Engineer: The target is the bacterial large ribosomal subunit protein uL22: MEARAYLRNARIAPRKVQIVLDLIRNKPVDIALATLELTPKAASPMVAKLLKSAMANAENNHNMNKDDLYVSECFVCPGPIMKRVMPRAQGRAFRILKRTSHITLVVKEKE
The starting minibinder is: DLEELRKTIQDMIEIAQKIIKLYREDDDDDDDDDGDEEEAKLVQRIRRTFAKILRRRIRRFLQ

Backbone model:
């Protein structure tokens, strides 16, 4: 039995998310959450919030024990690229590409 | 139970090394000594946080 949480259209590049996901893969959720709080990367708070959501889903929907959960799977997929126009101070439009991410966390109880 | 505690300690050591490595890589243009003070604060936070988790795990083991 597993519990999942998803974050769609996160405004951070997938590669920056992958770095923090690699730290928590296959780790107990208490260690993983602490790891995210300690890691000085922009993606860390987003992933921590998502992990808390996965833990809450496990506890509320499947009656799993938080003390027995671990991150069984975590991955990021590219989301839509958002094209932004810089409207300031220049006579021409200026495009910036902003990458987005779809993040998935899966938690399971330890055997 | 003792083996589970041993694995937890190994995970903590591995993760701490990775966090410090990531902090140093993000700071690869090192023109300035302020990084030593900030790195020391990070190391202390890691130690404190992992000590709490480890103490809780030991407490459960002794019960």
């Amino acid at each position: 039995m597993e519990a999942r949480a998803y974050l769609r259209n996160a405004r951070i590049a997938p590669r920056k998310v992958q770095i923090v996901l690699d730290l928590i893969r296959n780790k107990p959720v208490d260690i993983a959450l602490a790891t995210l709080e300690l890691t000085p990367k922009a993606a860390s708070p987003m992933v921590a919030k998502l992990l808390k959501s996965a833990m809450a889903n496990a506890e509320n929907n499947h009656n799993m024990n938080k003390d027995d959960l671990y991150v069984s799977e975590c991955f990021v997929c590219p989301g839509p690229i958002m094209k932004r126009v810089m409207p300031r101070a220049q006579g021409r439009a200026f495009r910036i590409l902003k990458r987005t991410s779809h993040i998935t966390l899966v938690v399971k109880e330890k055997e | 139970d003792l083996e589970e505690l041993r694995k937890t300690i190994q995970d903590m050591i591995e993760i701490a090394q990775k966090i410090i490595k990531l902090y140093r890589e993000d700071d690869d243009d090192d023109d300035d000594d302020d990084g030593d003070e900030e790195e020391a604060k990070l190391v202390q936070r890691i130690r404190r946080t992992f000590a709490k988790i480890l103490r809780r795990r030991i407490r459960r083991f002794l019960q």

Analyst: Every structure here is predicted, and each verdict on binding is computed from those models rather than measured.

Engineer: How's binding affected by Leu22Ile/Asp26Glu/Thr49Val?

Analyst: It isn't, really, in the prediction, so the starting design remains the parent. Ile22 lies against the target's Ile19, Leu23 and Lys41, as the leucine does. Glu26 keeps the salt bridge to target Lys41, and Val49, shaped much like threonine, still meets target Ala34 and Leu38.

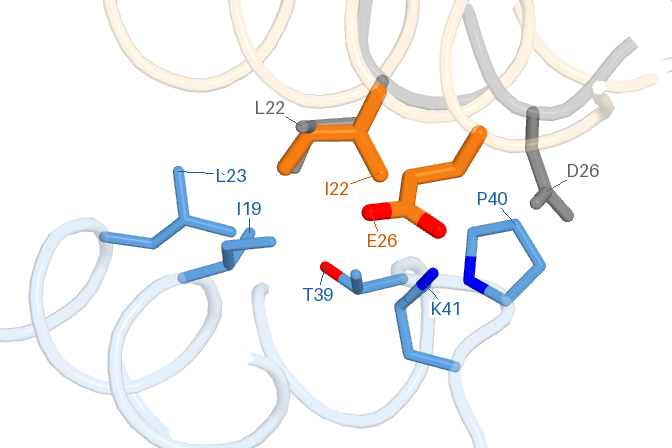
Leu22Ile and Asp26Glu near target Ile19, Leu23 and Lys41, with old side chains in gray, new ones in orange and target residues in blue. Dashes in these pictures mark polar contacts in a single prediction; a bond that most other predictions lack is treated as absent in the text.

Engineer: Is Arg45Ile/Phe50Val tolerated without loss of affinity?

Analyst: No, predicted affinity falls sharply, and the parent stays. Both original residues, on the binder's second helix, rest on target Leu38, and Arg45 also hydrogen-bonds to the backbone of target Glu37. The candidate has no reliable placement, but valine plausibly covers much less of Leu38 than a phenyl ring does.

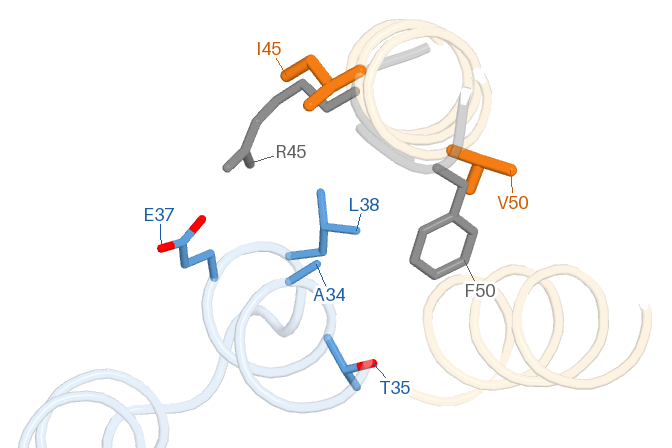
Arg45Ile and Phe50Val laid onto the parent's pose, beside target Glu37 and Leu38.

Engineer: Explain what Ile15Trp/Ile46Ser does to binding.

Analyst: It severely impairs predicted binding and is dropped. Ile15, on the first helix, sits against target Lys27 and Thr35, while Ile46 touches target Leu38. The new complex is too uncertain to read. Tryptophan may crowd the first site, or small, polar serine may leave the second uncovered.

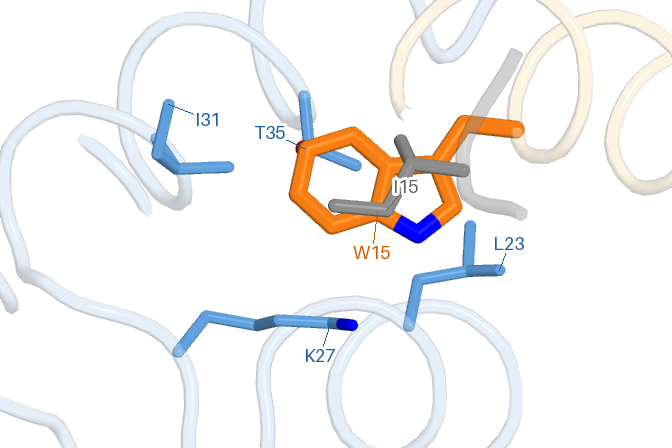
Ile15Trp among target Leu23, Lys27, Ile31 and Thr35.

Engineer: Would Lys18Gly/Phe50Tyr hurt how this binder sticks to the target?

Analyst: Yes, it's predicted to hurt badly, so the parent stands. No dependable binding arrangement emerges. Glycine removes the side chain that leans on target Leu23 and tends to loosen helices, while tyrosine brings a hydroxyl toward nonpolar target Leu38. Either could be responsible.

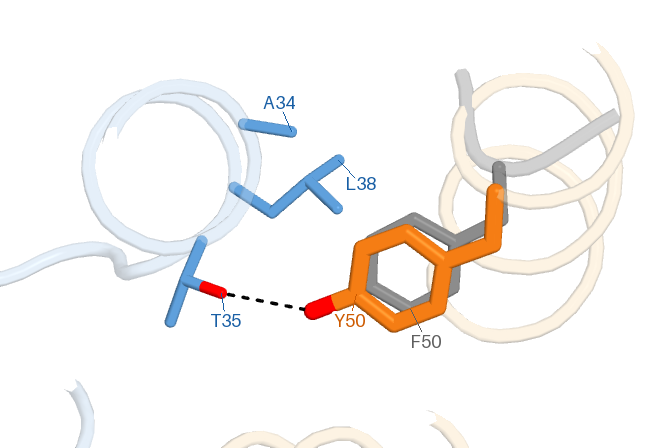
Phe50Tyr beside target Ala34, Thr35 and Leu38.

Engineer: What's your best estimate of whether Tyr23Val/Phe50Trp/Arg57Lys strengthens, weakens or preserves binding?

Analyst: It weakens binding, by this estimate, and isn't kept. In the parent, Tyr23 rests on target Pro40, Phe50 on target Leu38, and Arg57 pairs with target Asp30. The candidate's position is unclear. Lysine preserves the charge, so I suspect the lost ring at 23 or the larger ring at 50, though neither is isolated.

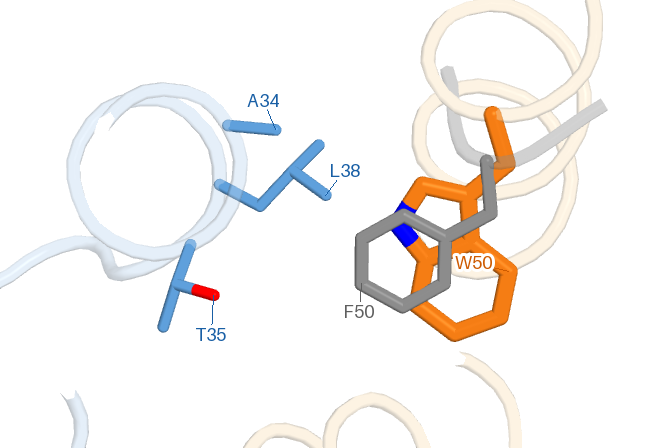
Phe50Trp next to target Ala34, Thr35 and Leu38.

Engineer: How's binding affected by Ile15Leu/Asp26Glu/Ala40Arg/Gln44Arg?

Analyst: Positively, the prediction says, and this becomes the parent. Leu15 keeps the contacts with target Lys27 and Thr35 and also reaches target Leu23. The binder's Met12 now meets target Ile31, and its Ile19 meets target Thr35. Meanwhile Asp11 loses its salt bridge to target Lys27, Glu26 only grazes target Pro40 and Lys41, and neither new arginine holds a contact. Broader nonpolar packing may outweigh the lost charge pairs, but no single replacement can take the credit.

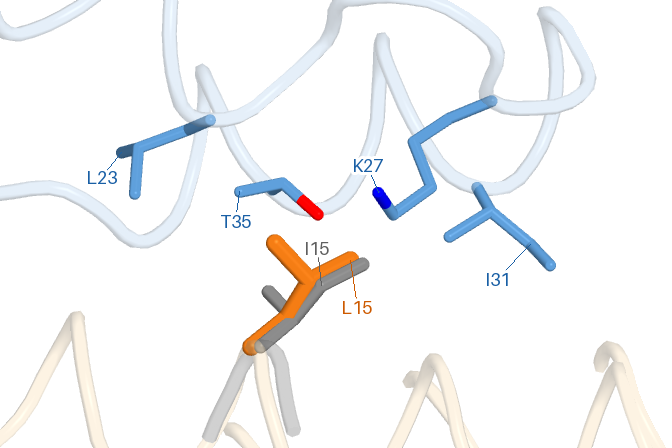
Ile15Leu among target Leu23, Lys27, Ile31 and Thr35.

Engineer: Is Arg45Trp/Arg56Glu/Arg57Tyr tolerated without loss of affinity?

Analyst: No, much of the predicted affinity is lost, and the parent is retained. Arg45 lies on target Leu38, Arg56 brushes target Asp30, and Arg57 bridges to Asp30 while touching target Pro28. The candidate can't be placed with confidence. Tyrosine cannot form that salt bridge, and glutamate puts a negative charge near Asp30, which is probably unfavorable.

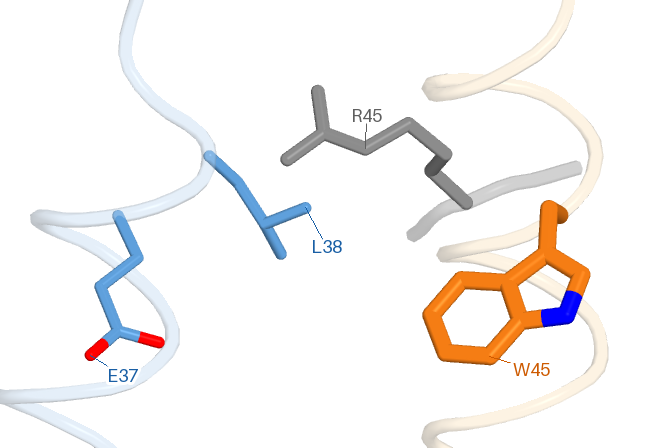
Arg45Trp overlaid on the parent's pose, near target Glu37 and Leu38.

Engineer: Explain what Leu15Met/Ile19Asn/Glu26Lys/Phe50Leu does to binding.

Analyst: It greatly impairs binding in the model, so it's set aside. With no trustworthy complex, the cause is open. Polar asparagine replaces an isoleucine lying on target Thr35 and Leu38, lysine brings a like charge near target Lys41, and the nonpolar contacts at 15 and 50 both change shape.

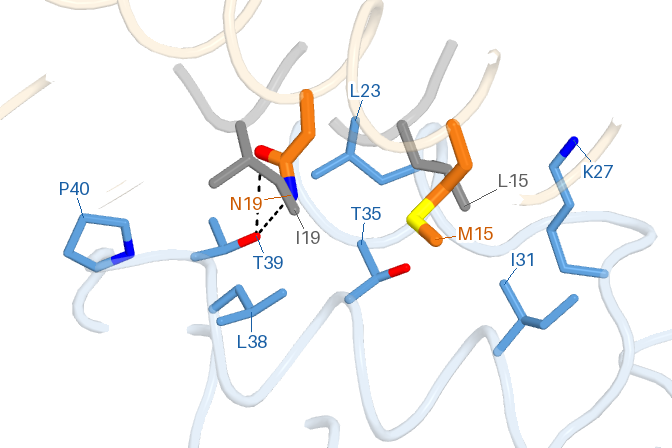
Leu15Met and Ile19Asn facing target Leu23, Lys27, Thr35 and Leu38.

Engineer: Would Leu15Phe/Arg60Glu hurt how the binder sticks?

Analyst: Yes, it's expected to hurt a great deal, and the parent is unchanged. The model finds no convincing way to dock it. A rigid ring may not fit where Leu15 sits among target Leu23, Lys27 and Thr35, and Glu60 reverses the charge that pairs with target Asp67.

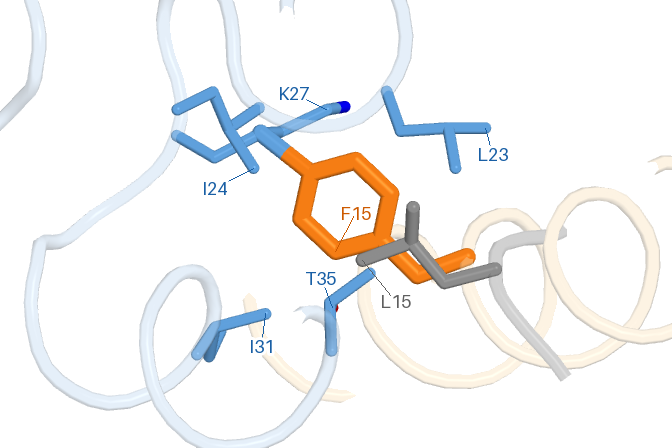
Leu15Phe surrounded by target Leu23, Ile24, Lys27, Ile31 and Thr35.

Engineer: By your best estimate, does Arg45Gln/Ile53Met strengthen, weaken or preserve binding?

Analyst: It preserves it, by this estimate, which leaves the parent in place. Gln45 still rests on target Leu38, suggesting that an uncharged, flexible side chain can serve here. Met53 keeps target Asp30 and Ile31 and extends to Ala34, and Glu26 regains its bridge to target Lys41. The extra contacts bring no clear gain.

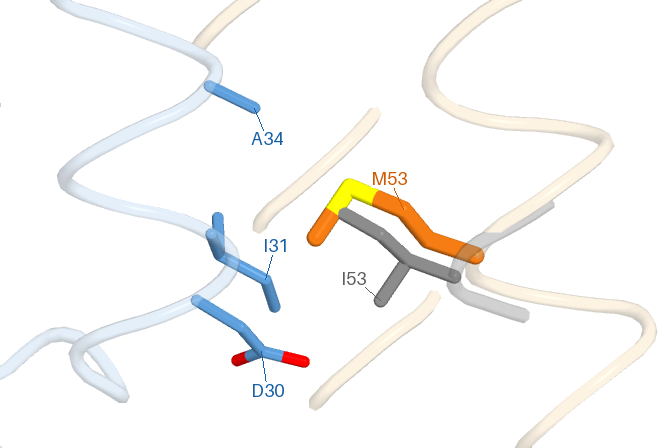
Ile53Met against target Asp30, Ile31 and Ala34.

Engineer: How's binding affected by Leu15Asn/Arg60Asp?

Analyst: Negatively, according to the prediction, so it isn't carried forward. Asn15 hydrogen-bonds to target Thr35 and the backbone of target Leu23, but of leucine's packing it retains only Thr35. Asp60 loses target Asp67, and Arg57 leaves target Pro28. Salt bridges appear from Asp11 and Glu14 to target Lys27 and from Glu26 to target Lys41, yet apparently don't compensate. Exposed polar contacts often gain little, because they compete with water.

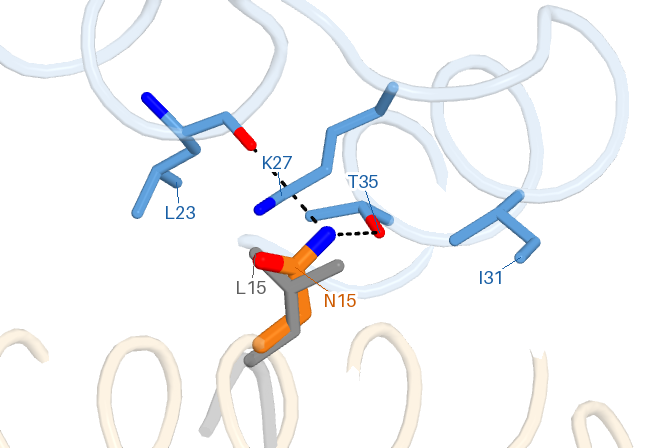
Leu15Asn beside target Leu23, Lys27, Ile31 and Thr35.

Engineer: Is Ile19Asn/Glu26Asp/Ile46Val/Arg56Met tolerated without loss of affinity?

Analyst: No, the computed loss is large, and the parent holds. The candidate's docking is unresolved. Glu26 and Arg56 hardly touch the target in the parent, so I suspect the other two: Ile19 and Ile46 both cover target Leu38, and one turns polar while the other shrinks.

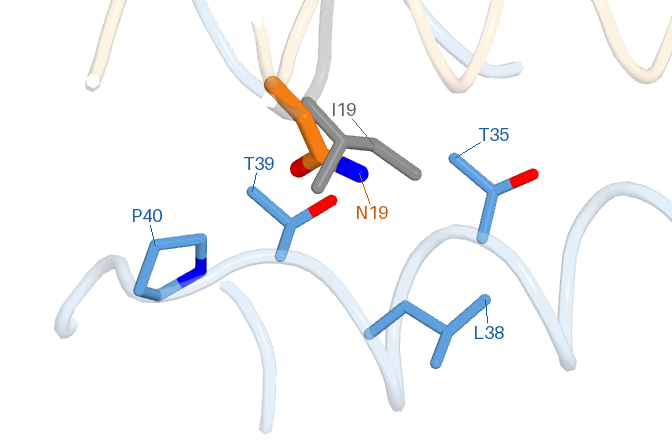
Ile19Asn superimposed on the parent's pose, near target Thr35, Leu38, Thr39 and Pro40.

Engineer: Explain what Glu37Arg/Glu38Arg does to binding.

Analyst: It enhances predicted binding, making this the new parent. These two positions on the binder's second helix have no lasting target contact before or after. The one gain is elsewhere, a salt bridge from Glu26 to target Lys41, which also appears in candidates that don't improve. The contacts don't explain this result, though an indirect effect of charge is possible.

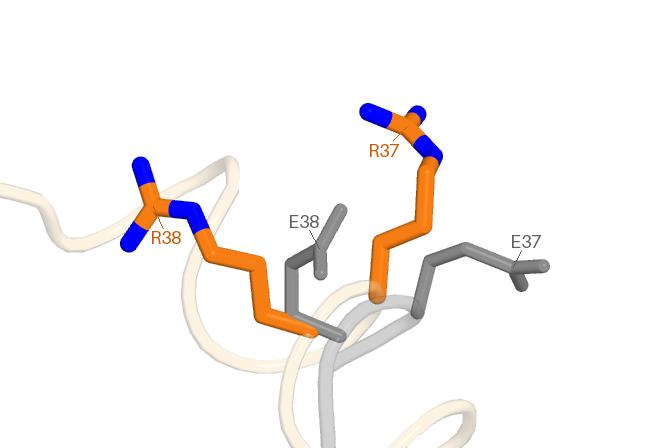
Glu37Arg and Glu38Arg on the binder, with no target residue close enough to be drawn.

Engineer: Would Leu22Ile/Leu42Arg/Thr49Val hurt how the binder sticks?

Analyst: No, it's predicted to help, actually, and it takes over as parent. Position 22 moves from the target's Ile19 and Lys41 onto its Pro40. Val49 stays on target Leu38, while Arg42 gives up leucine's faint touch there. Arg45 trades a backbone hydrogen bond for a salt bridge with target Glu37. Leu22Ile and Thr49Val were part of a neutral candidate earlier, so Arg42 or the changed background may matter.

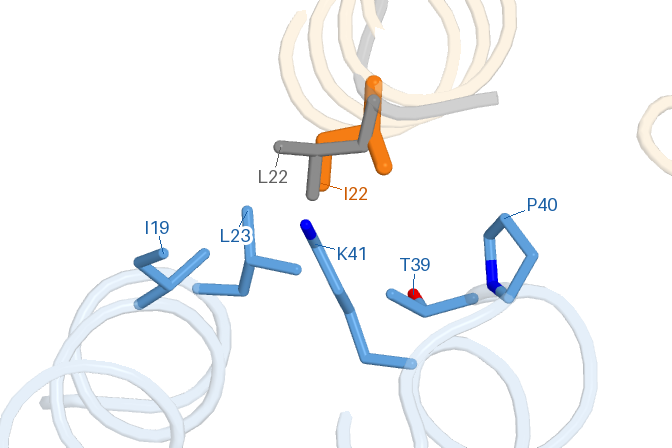
Leu22Ile near target Ile19, Leu23, Thr39, Pro40 and Lys41.

Engineer: Would you estimate that Leu15Glu/Tyr23Phe/Ile46Val/Phe50Tyr strengthens, weakens or preserves binding?

Analyst: It weakens it greatly, by this estimate, and is discarded. No credible bound structure results. Glutamate puts a charge where leucine packs on target Leu23, Lys27 and Thr35, which could be costly even with that lysine nearby. The others alter side chains resting on target Pro40, Leu38 and Ala34, so blame can't be divided.

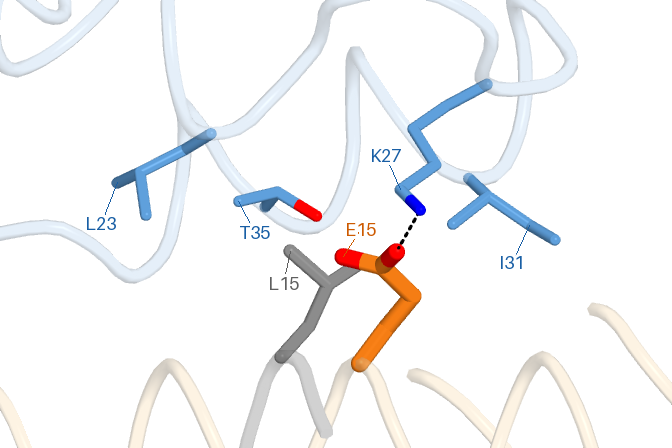
Leu15Glu amid target Leu23, Lys27, Ile31 and Thr35.

Engineer: How's binding affected by Tyr23Phe/Val49Ile/Ile53Val?

Analyst: Very negatively in the prediction, so the parent stays. Ile49 adds target Ala34 to its contact with Leu38, but Phe23 only skims target Pro40. The shorter Val53 keeps target Asp30 and loses Ile31, and Met12 loses Ile31 too. Uncovering that nonpolar target residue is a plausible reason why such conservative replacements cost so much.

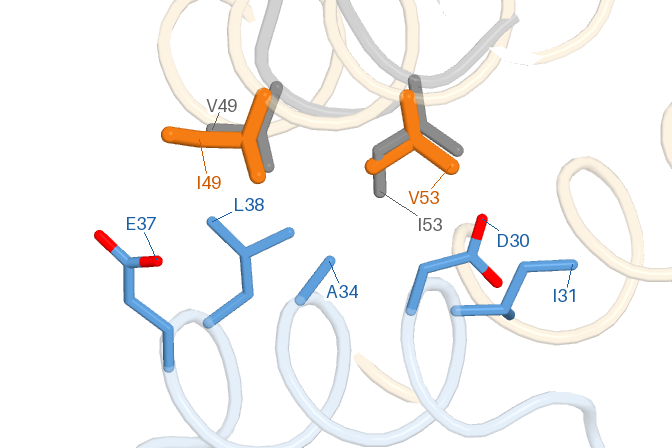
Val49Ile and Ile53Val along target Asp30, Ile31, Ala34, Glu37 and Leu38.

Engineer: Is Glu4Val/Thr8Val/Leu15Thr/Arg57Lys tolerated without loss of affinity?

Analyst: No, predicted affinity drops steeply, and the candidate isn't adopted. Val4 loses the salt bridge to target Lys110, while Val8, like the threonine, scarcely reaches target Ile31. Thr15 holds only target Thr35, letting go of Leu23 and Lys27. Lys57 still pairs with target Asp30 but leaves Pro28. A new hydrogen bond from Tyr23 to the backbone of target Leu38 and a bridge from Arg60 to target Asp68 seem insufficient to offset these losses.

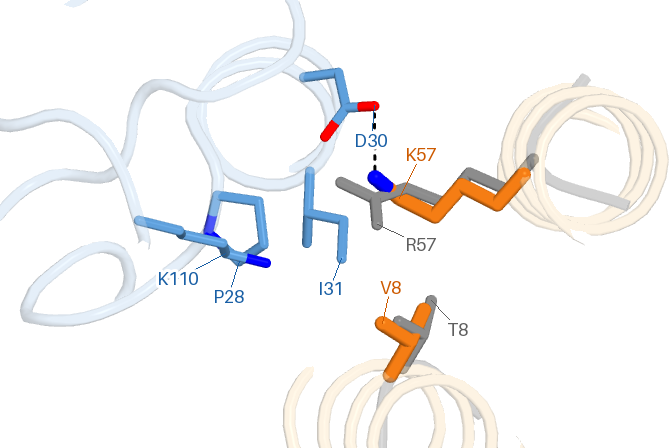
Arg57Lys and Thr8Val near target Pro28, Asp30, Ile31 and Lys110.

Engineer: Which design comes out best overall?

Analyst: The current parent, which carries Ile15Leu/Leu22Ile/Asp26Glu/Glu37Arg/Glu38Arg/Ala40Arg/Leu42Arg/Gln44Arg/Thr49Val. It has a confidently modelled interface and is predicted to bind far better than the starting design. Its sequence is: DLEELRKTIQDMIELAQKIIKIYREEDDDDDDDDGDRRERKRVRRIRRVFAKILRRRIRRFLQ

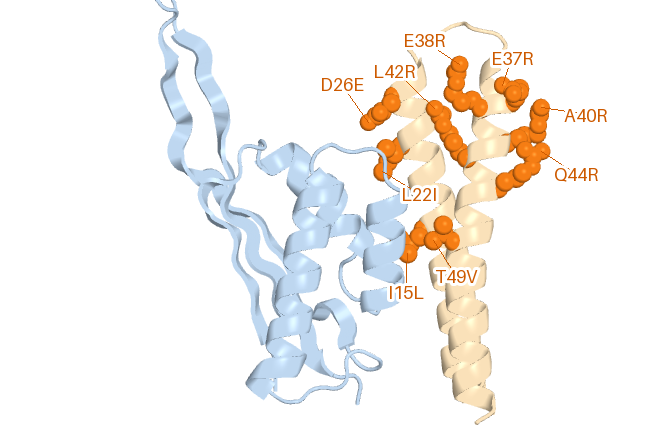
The whole final complex, with the target in pale blue, the binder in pale orange and side chains that differ from the start as orange spheres.

Engineer: So what does this target want from a binder?

Analyst: The predictions favor nonpolar cover for the target helix that carries Ile31, Ala34, Thr35 and Leu38. The binder's Ile19, Ile46, Val49 and Phe50 gather around Leu38, with Met12 and Ile53 over Ile31. Methionine also appears acceptable at 53. Leucine at 15 spans target Leu23, Lys27 and Thr35, while Ile22 and Tyr23 rest on target Pro40.

Around that core, they favor complementary charges: Glu4 for target Lys110, Glu26 for target Lys41, Arg57 for target Asp30 and Arg60 near target Asp67. Arg45 pairs with target Glu37, though glutamine seems tolerable there. Arginines at binder positions 37, 38, 40, 42 and 44 accompany the gains without steady contacts, so their role is uncertain.

They disfavor aromatic or polar residues at 15, asparagine at 19, smaller side chains at 46 and 53, acidic residues at 56 and 60, and every alternative tried for Phe50. Those replacements all come in combinations, so each warning is an inference. Overall, the predictions favor keeping the close nonpolar fit over trading it for extra polar contacts.